A binder for this site on a ribosome-associated protein from Mycoplasmatota has to meet a chemically mixed surface. Lysines and arginines crowd its helices and loops, while one loop places acidic side chains next to a phenylalanine. Covering such a surface means displacing water from charges of both signs.

Target sequence: MKIVRIDTEFITLGQFLKFTGLIDSGAMAKVFLQDHFVLINGEKEQRRGKKLYPGTQLSINNEVFRVESQ

The starting design is an 80-residue minibinder: MSLPLRKLLAVVDNDGLSAAEAFSRLDRVLKEQLSPRTYRTLSLALQDWESDYYAVSEEGKAEIIEDLKEFLLDAIKDNQ

Computed backbone of the complex, before any changes:
Amino acid sequence: MKIVRIDTEFITLGQFLKFTGLIDSGAMAKVFLQDHFVLINGEKEQRRGKKLYPGTQLSINNEVFRVESQ
Amino acid sequence: MSLPLRKLLAVVDNDGLSAAEAFSRLDRVLKEQLSPRTYRTLSLALQDWESDYYAVSEEGKAEIIEDLKEFLLDAIKDNQ
């Protein structure tokens, strides 16, 4: 499980994908979310604007991440 | 603190502004209406949306704007 630490109230799923290097630009976020298994609390998420708060866990192609506050 | 939704949407739909002017005006509205911490959170997200807006085809720009409007509506609602 990888920990992603943020100093904001949340980050968007699109920001997360760019930050982790899974996409090169946010313009690719919608395609990525359609073509890959991105799960938040066990449910597929396809919205790039989905807010990820500290404590959120997500799975991307079976790799598990958790967002934490700094 | 609620944001005046109409002001944000009017900025996004304003034919008389370049995209850069529209995004700058959105940033100013957020700064004026929100606490510093909430402003930082939303302004960083807005910058990300702006970067994407410049990176896409003209067809993709409309989709970016619709997604941004949805995001702003949710952020305003959550900040109530």
């Amino acid at each position: 499980m990888k920990i992603v630490r943020i100093d904001t109230e949340f980050i968007t799923l699109g920001q997360f994908l760019k930050f982790t290097g899974l996409i090169d630009s946010g313009a690719m976020a919608k395609v990525f979310l359609q073509d890959h298994f991105v799960l938040i609390n066990g449910e597929k998420e396809q919205r790039r604007g989905k807010k990820l708060y500290p404590g959120t866990q997500l799975s991307i192609n079976n790799e598990v991440f958790r967002v934490e506050s700094q | 603190m609620s944001l005046p939704l109409r002001k944000l949407l009017a900025v996004v739909d304003n034919d008389g502004l370049s995209a850069a002017e529209a995004f700058s005006r959105l940033d100013r509205v957020l700064k004026e209406q929100l606490s510093p911490r909430t402003y930082r959170t939303l302004s960083l997200a807005l910058q990300d949306w702006e970067s994407d807006y410049y990176a896409v085809s003209e067809e993709g720009k409309a989709e970016i704007i619709e997604d941004l409007k949805e995001f702003l509506l949710d952020a305003i609602k959550d900040n109530q």

All structures and outcomes here are computed, so higher or lower affinity refers to a prediction and never to a measurement.

At the start, binder helix 3 runs from the target's acidic loop (D7 to F10) to its K18 and R48, while helix 4 meets target F10, K30 and K51. Each trial mutates the template, meaning the best design so far, and is compared with it.

Trial 1 makes D52E in helix 3, and predicted affinity is much lower. The aspartate forms a salt bridge with target R48 and a hydrogen bond to the backbone of target G26. Glutamate still touches G26 but makes neither bond. Since the charge is the same, the extra methylene probably puts the carboxylate out of position.

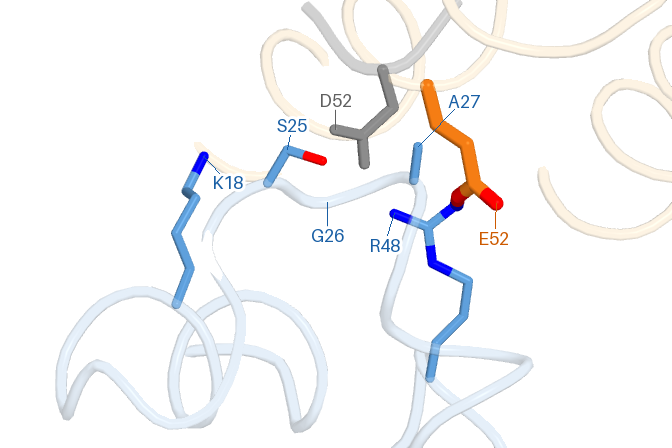
D52E near target K18, G26, A27 and R48, with the old side chain in gray, the new one in orange and target residues in blue. The close-ups each come from a single predicted structure, whose polar contacts are dashed; the text counts only contacts that most of the models share.

In trial 2, T38A in helix 3 leaves predicted affinity about the same. Alanine cannot keep the threonine's hydrogen bond to target E9, while binder R40 gains contact with target T8. The bond appears dispensable, and the template stays as it is.

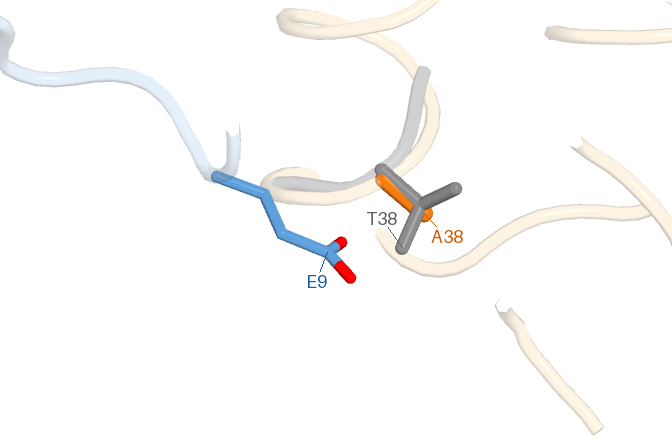
T38A beside target E9.

Trial 3 combines D48E in helix 3 with E63Q in helix 4, giving much lower predicted affinity. Binder residue 48 still rests against target Q15 but loses its salt bridges to target K18 and R48. Q63 stays against target K30 with no charge to offer it. Lost ion pairing is the likely cause, though the cost cannot be divided between the mutations.

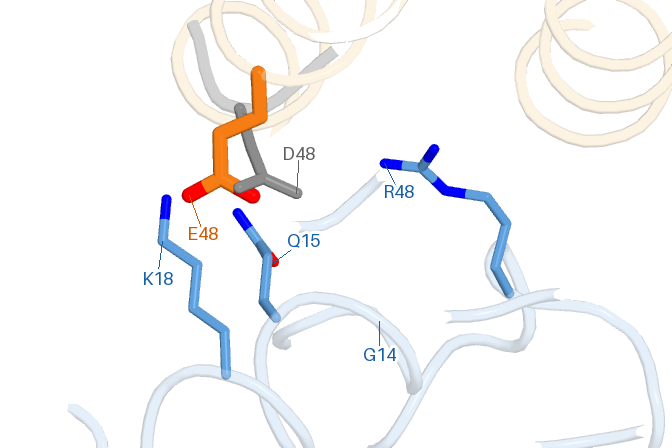
D48E with target G14, Q15, K18 and R48.

With E63D alone in trial 4, predicted affinity is essentially unchanged. The shorter acid retains the salt bridge to target K30, and binder D67 gains contact with target R48. A flexible lysine can presumably reach either acid. The template keeps E63.

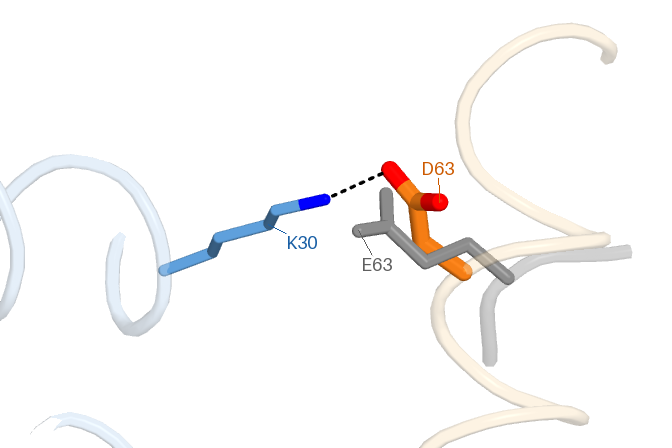
E63D beside target K30.

Trial 5 puts R40L in helix 3, and predicted affinity is lower. Arginine pairs with target D7, whereas leucine only lies against target T8. That nonpolar contact seems to be an incomplete substitute for a positive charge at the acidic loop.

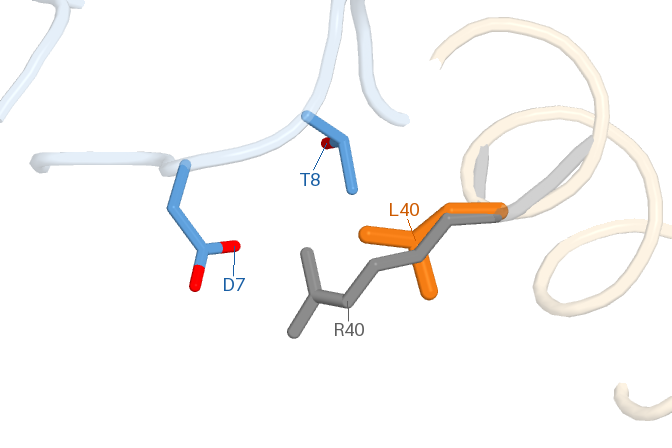
R40L with target D7 and T8.

R37N in helix 3 and E63F together lower predicted affinity in trial 6. The salt bridges from binder R37 to target E9 and from binder E63 to target K30 disappear, and the replacements only graze those partners. Binder D67 picks up contact with target R48. Either mutation, or both, could account for the decline.

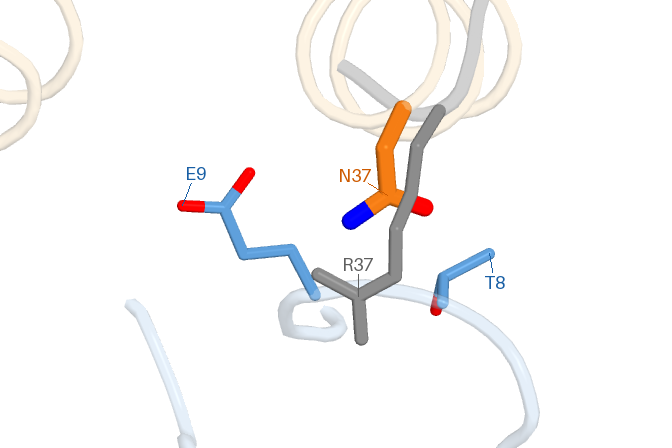
R37N with target T8 and E9.

Trial 7 makes W49F in helix 3, and predicted affinity is higher. Tryptophan lies against target R48 and G49, while phenylalanine keeps only R48. Binder I64 and D67 now also meet that arginine, D67 through a salt bridge, although binder D52 loses its hydrogen bond to target G26. The smaller ring may let helix 4 close around the arginine. W49F enters the template.

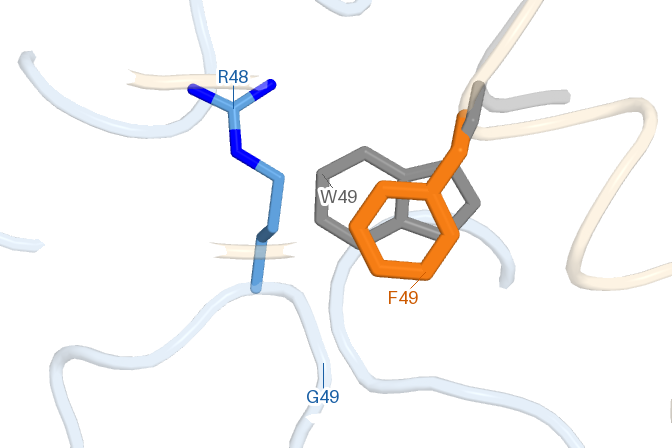
W49F beside target R48 and G49.

For trial 8, F49Y is paired with I64E in helix 4, and predicted affinity comes out much lower. Tyrosine keeps the contact with target R48, and E64 replaces a nonpolar contact there with a salt bridge. Binder D67, however, loses its packing against R48 and pairs with target K30, while binder V56 leaves target A27. Added polar groups may disturb the fit around the arginine, but neither mutation is tested alone.

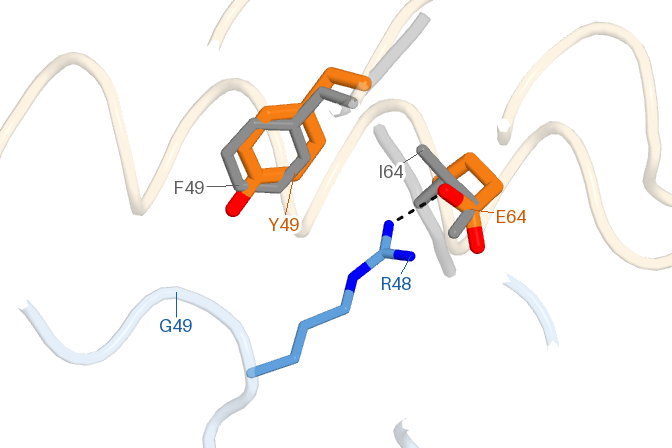
F49Y and I64E with target R48 and G49.

Trial 9 introduces T41I and F49L, both in helix 3, with much lower predicted affinity as the result. Isoleucine lacks the hydroxyl that bonds to the backbone of target E9, while leucine still touches target R48. The binder shifts, gaining hydrogen bonds to target Q15 and A27 and losing those from its T38 and R40 to the acidic loop. A loosened hold on that loop is a plausible explanation, and either mutation may contribute.

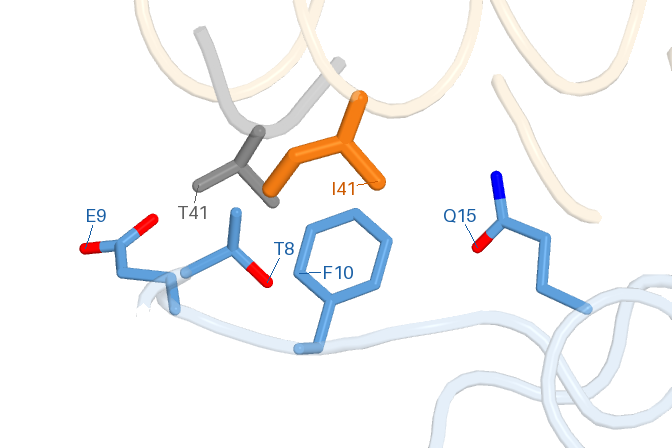
T41I with target T8, E9, F10 and Q15.

A75F, in helix 4, gives higher predicted affinity in trial 10. Both side chains only brush target K51, and binder D78 loses a hydrogen bond to target Y53, so the contacts do not explain the gain. The template now carries W49F and A75F.

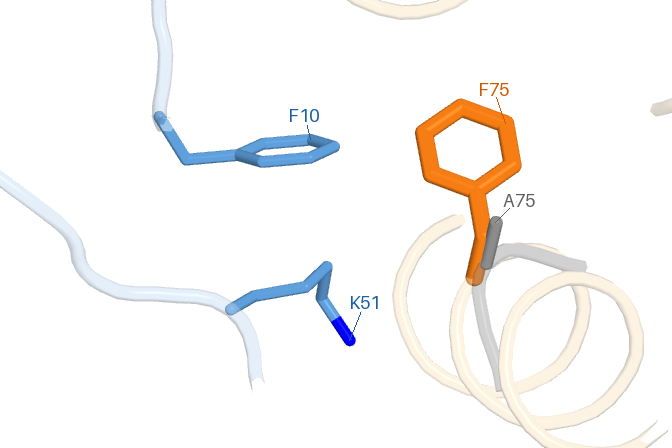
A75F near target F10 and K51.

Trial 11 makes D67L in helix 4, and predicted affinity is far lower. Leucine remains against target R48 but cannot form the aspartate's salt bridge. Binder F49 also loses contact with that arginine, as does binder F71 with target G49. The acid probably both offsets the arginine's charge and helps hold the surrounding packing together.

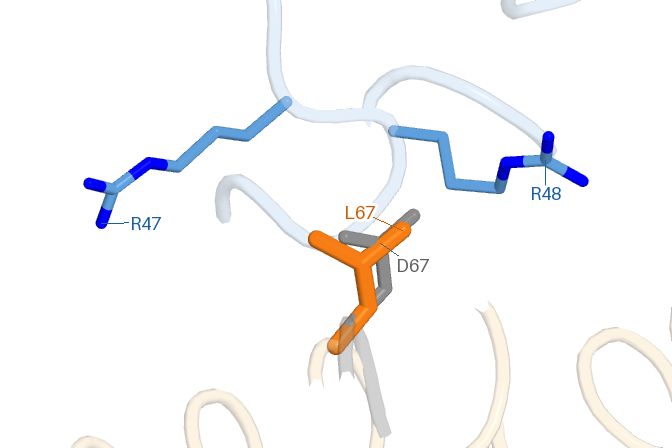
D67L with target R47 and R48.

In trial 12, S24A in helix 2 accompanies E63D, and predicted affinity hardly moves. Binder residue 24 has no lasting contact with the target in either form, and D63 again pairs with target K30. A salt bridge between binder D74 and target K51 is lost at no evident cost. Neither mutation is kept.

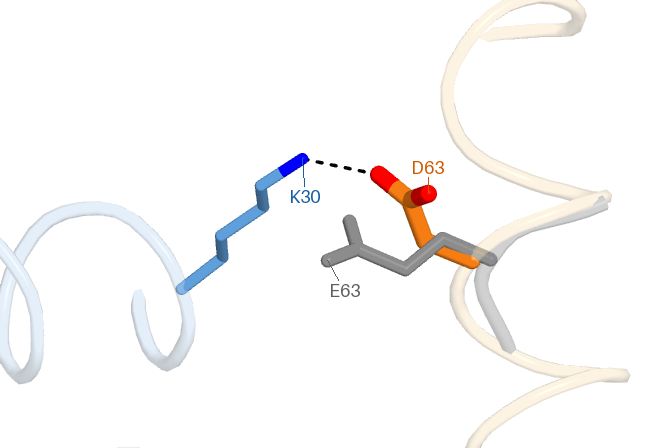
E63D with target K30.

T38I leaves predicted affinity roughly level in trial 13. Isoleucine gives up the hydrogen bond to target E9 and finds no stable partner, and binder D74 again loses its pairing with target K51. As with alanine, the result suggests that this side chain contributes little. The template keeps T38.

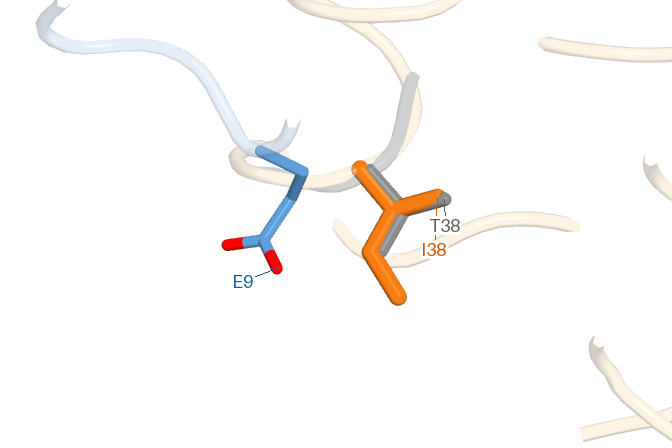
T38I near target E9.

Trial 14 makes T41S, and predicted affinity is lower. Serine hydrogen-bonds to the backbone of target E9 and F10 but lacks the threonine's close fit against T8 and E9. Binder L42 loses touch with target F10 and binder R37 loses its salt bridge to target E9, although binder R40 gains contact with T8. Threonine's methyl group appears to help seat the helix on this loop in a way that a hydroxyl alone cannot.

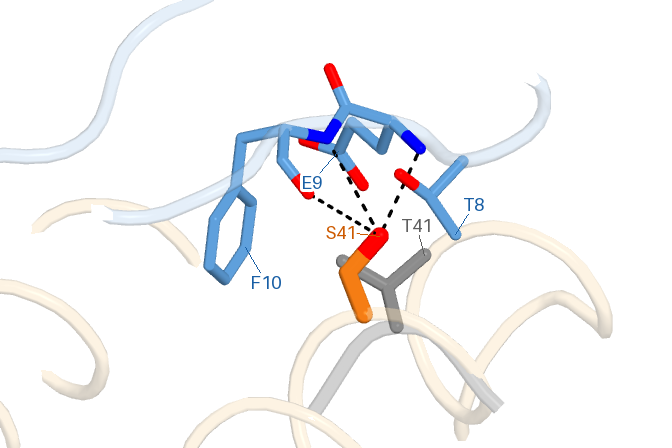
T41S with target T8, E9 and F10.

Trial 15 joins L34F in a loop with G60M in helix 4, and predicted affinity is higher. Methionine reaches target A27, which glycine does not, while binder residue 34 makes no consistent target contact before or after. Salt bridges from binder R37 to target E9 and from binder E70 to target R47 are lost. The new nonpolar contact may help, as may replacing glycine in a helix, but an indirect effect of F34 cannot be excluded. Both mutations join the template.

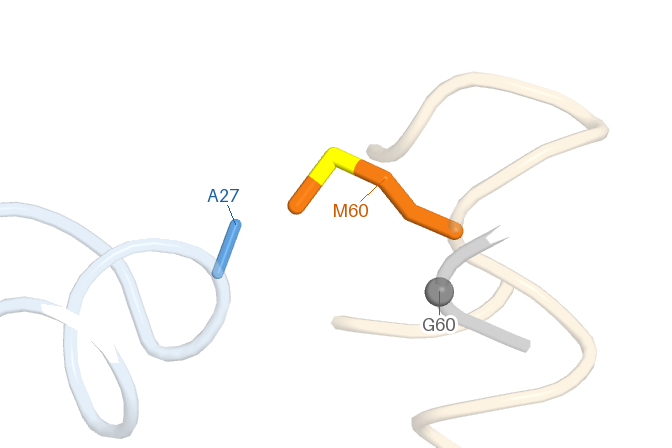
G60M beside target A27.

With F75Q in trial 16, predicted affinity is lower. In the current template, F75 rests against target F10. Glutamine instead contacts and hydrogen-bonds to target K51. Binder D67 and D78 gain polar links to target R48 and Y53, respectively, but binder D48 loses its salt bridge to R48 and binder D52 its bond to target G26. Aromatic contact seems to suit this position better than a hydrogen bond does.

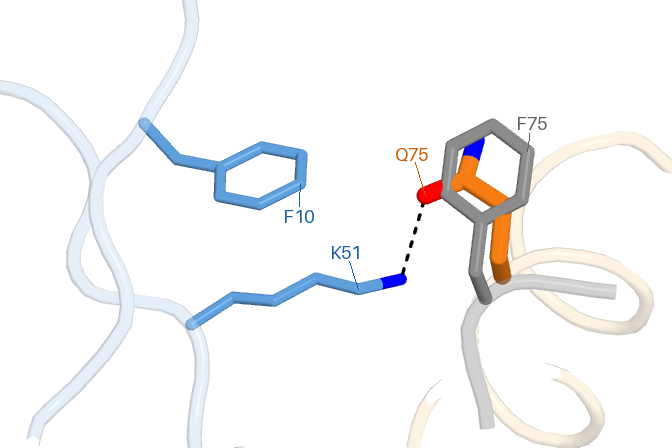
F75Q with target F10 and K51.

Trial 17 pairs R40K with E70D in helix 4, and predicted affinity is about the same. Lysine preserves both the salt bridge to target D7 and the contact with target T8, suggesting that either long cation can serve. The shorter D70 no longer reaches target R47, apparently with little consequence. The template is unchanged.

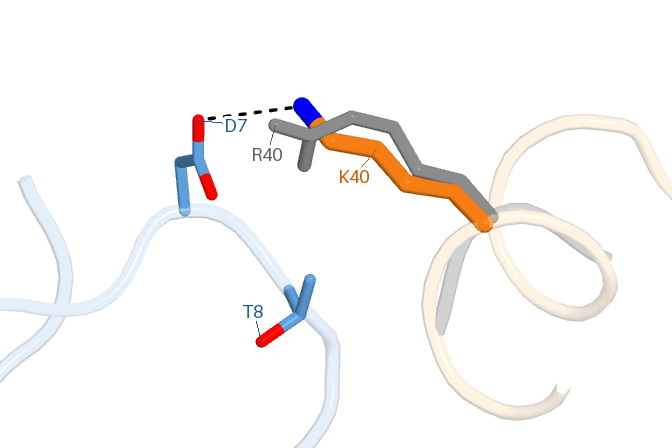
R40K with target D7 and T8.

R40A makes predicted affinity much lower in trial 18. Alanine reaches neither target D7 nor T8. Binder T38, D48 and D52 also lose polar links to target E9, R48 and G26, respectively, while binder D67 pairs with R48 and binder F75 meets target K51. Taken with leucine and lysine, this suggests that both charge and reach matter at position 40.

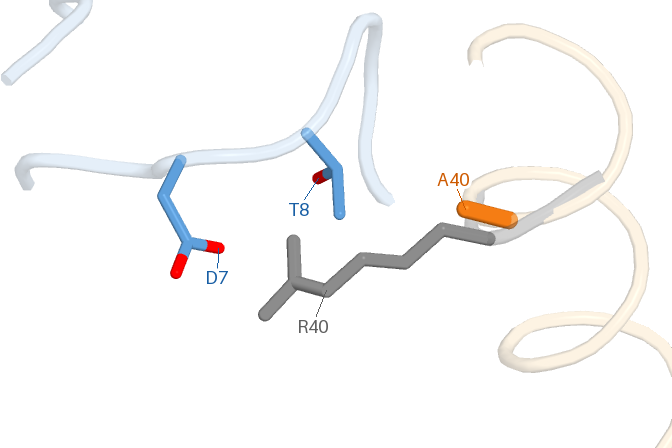
R40A near target D7 and T8.

The best design overall is the template from trial 15, which carries L34F, W49F, G60M and A75F. Its predicted affinity is much higher than that of the starting design, and its interface is modelled with confidence.

Final sequence: MSLPLRKLLAVVDNDGLSAAEAFSRLDRVLKEQFSPRTYRTLSLALQDFESDYYAVSEEMKAEIIEDLKEFLLDFIKDNQ

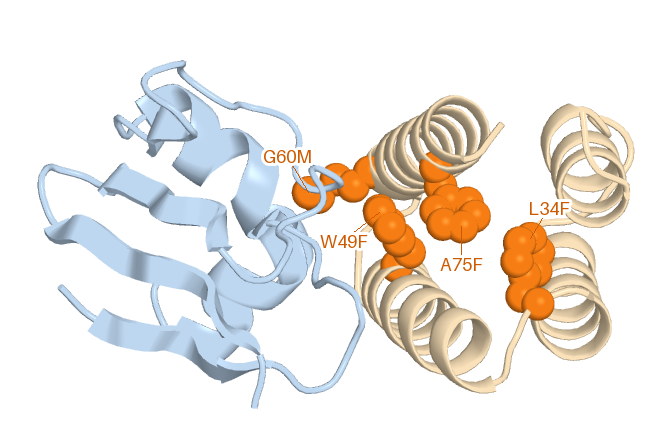
The whole final complex, with the target in pale blue, the binder in pale orange and side chains that differ from the start as orange spheres.

Against this target, the predictions favor acids facing the basic patch at K18 and R48. Aspartate at binder positions 52 and 67 is supported by single mutations, and at 48 only by a paired trial. Binder position 49 does better with phenylalanine than with tryptophan, and position 63 accepts either acid opposite target K30. At the target's acidic loop, they favor a long cation at binder position 40 and threonine at 41, while position 38 is tolerant.

Nonpolar contacts complete the favored interface. Binder F75 joins the unvaried L42 and F71 around target F10, and binder M60, tested only with F34, joins V56 at target A27. The predictions argue against lengthening binder D52, removing the charge at 40 or 67, trimming T41 to serine, placing glutamine at 75, or adding polar groups at 49 and 64 together.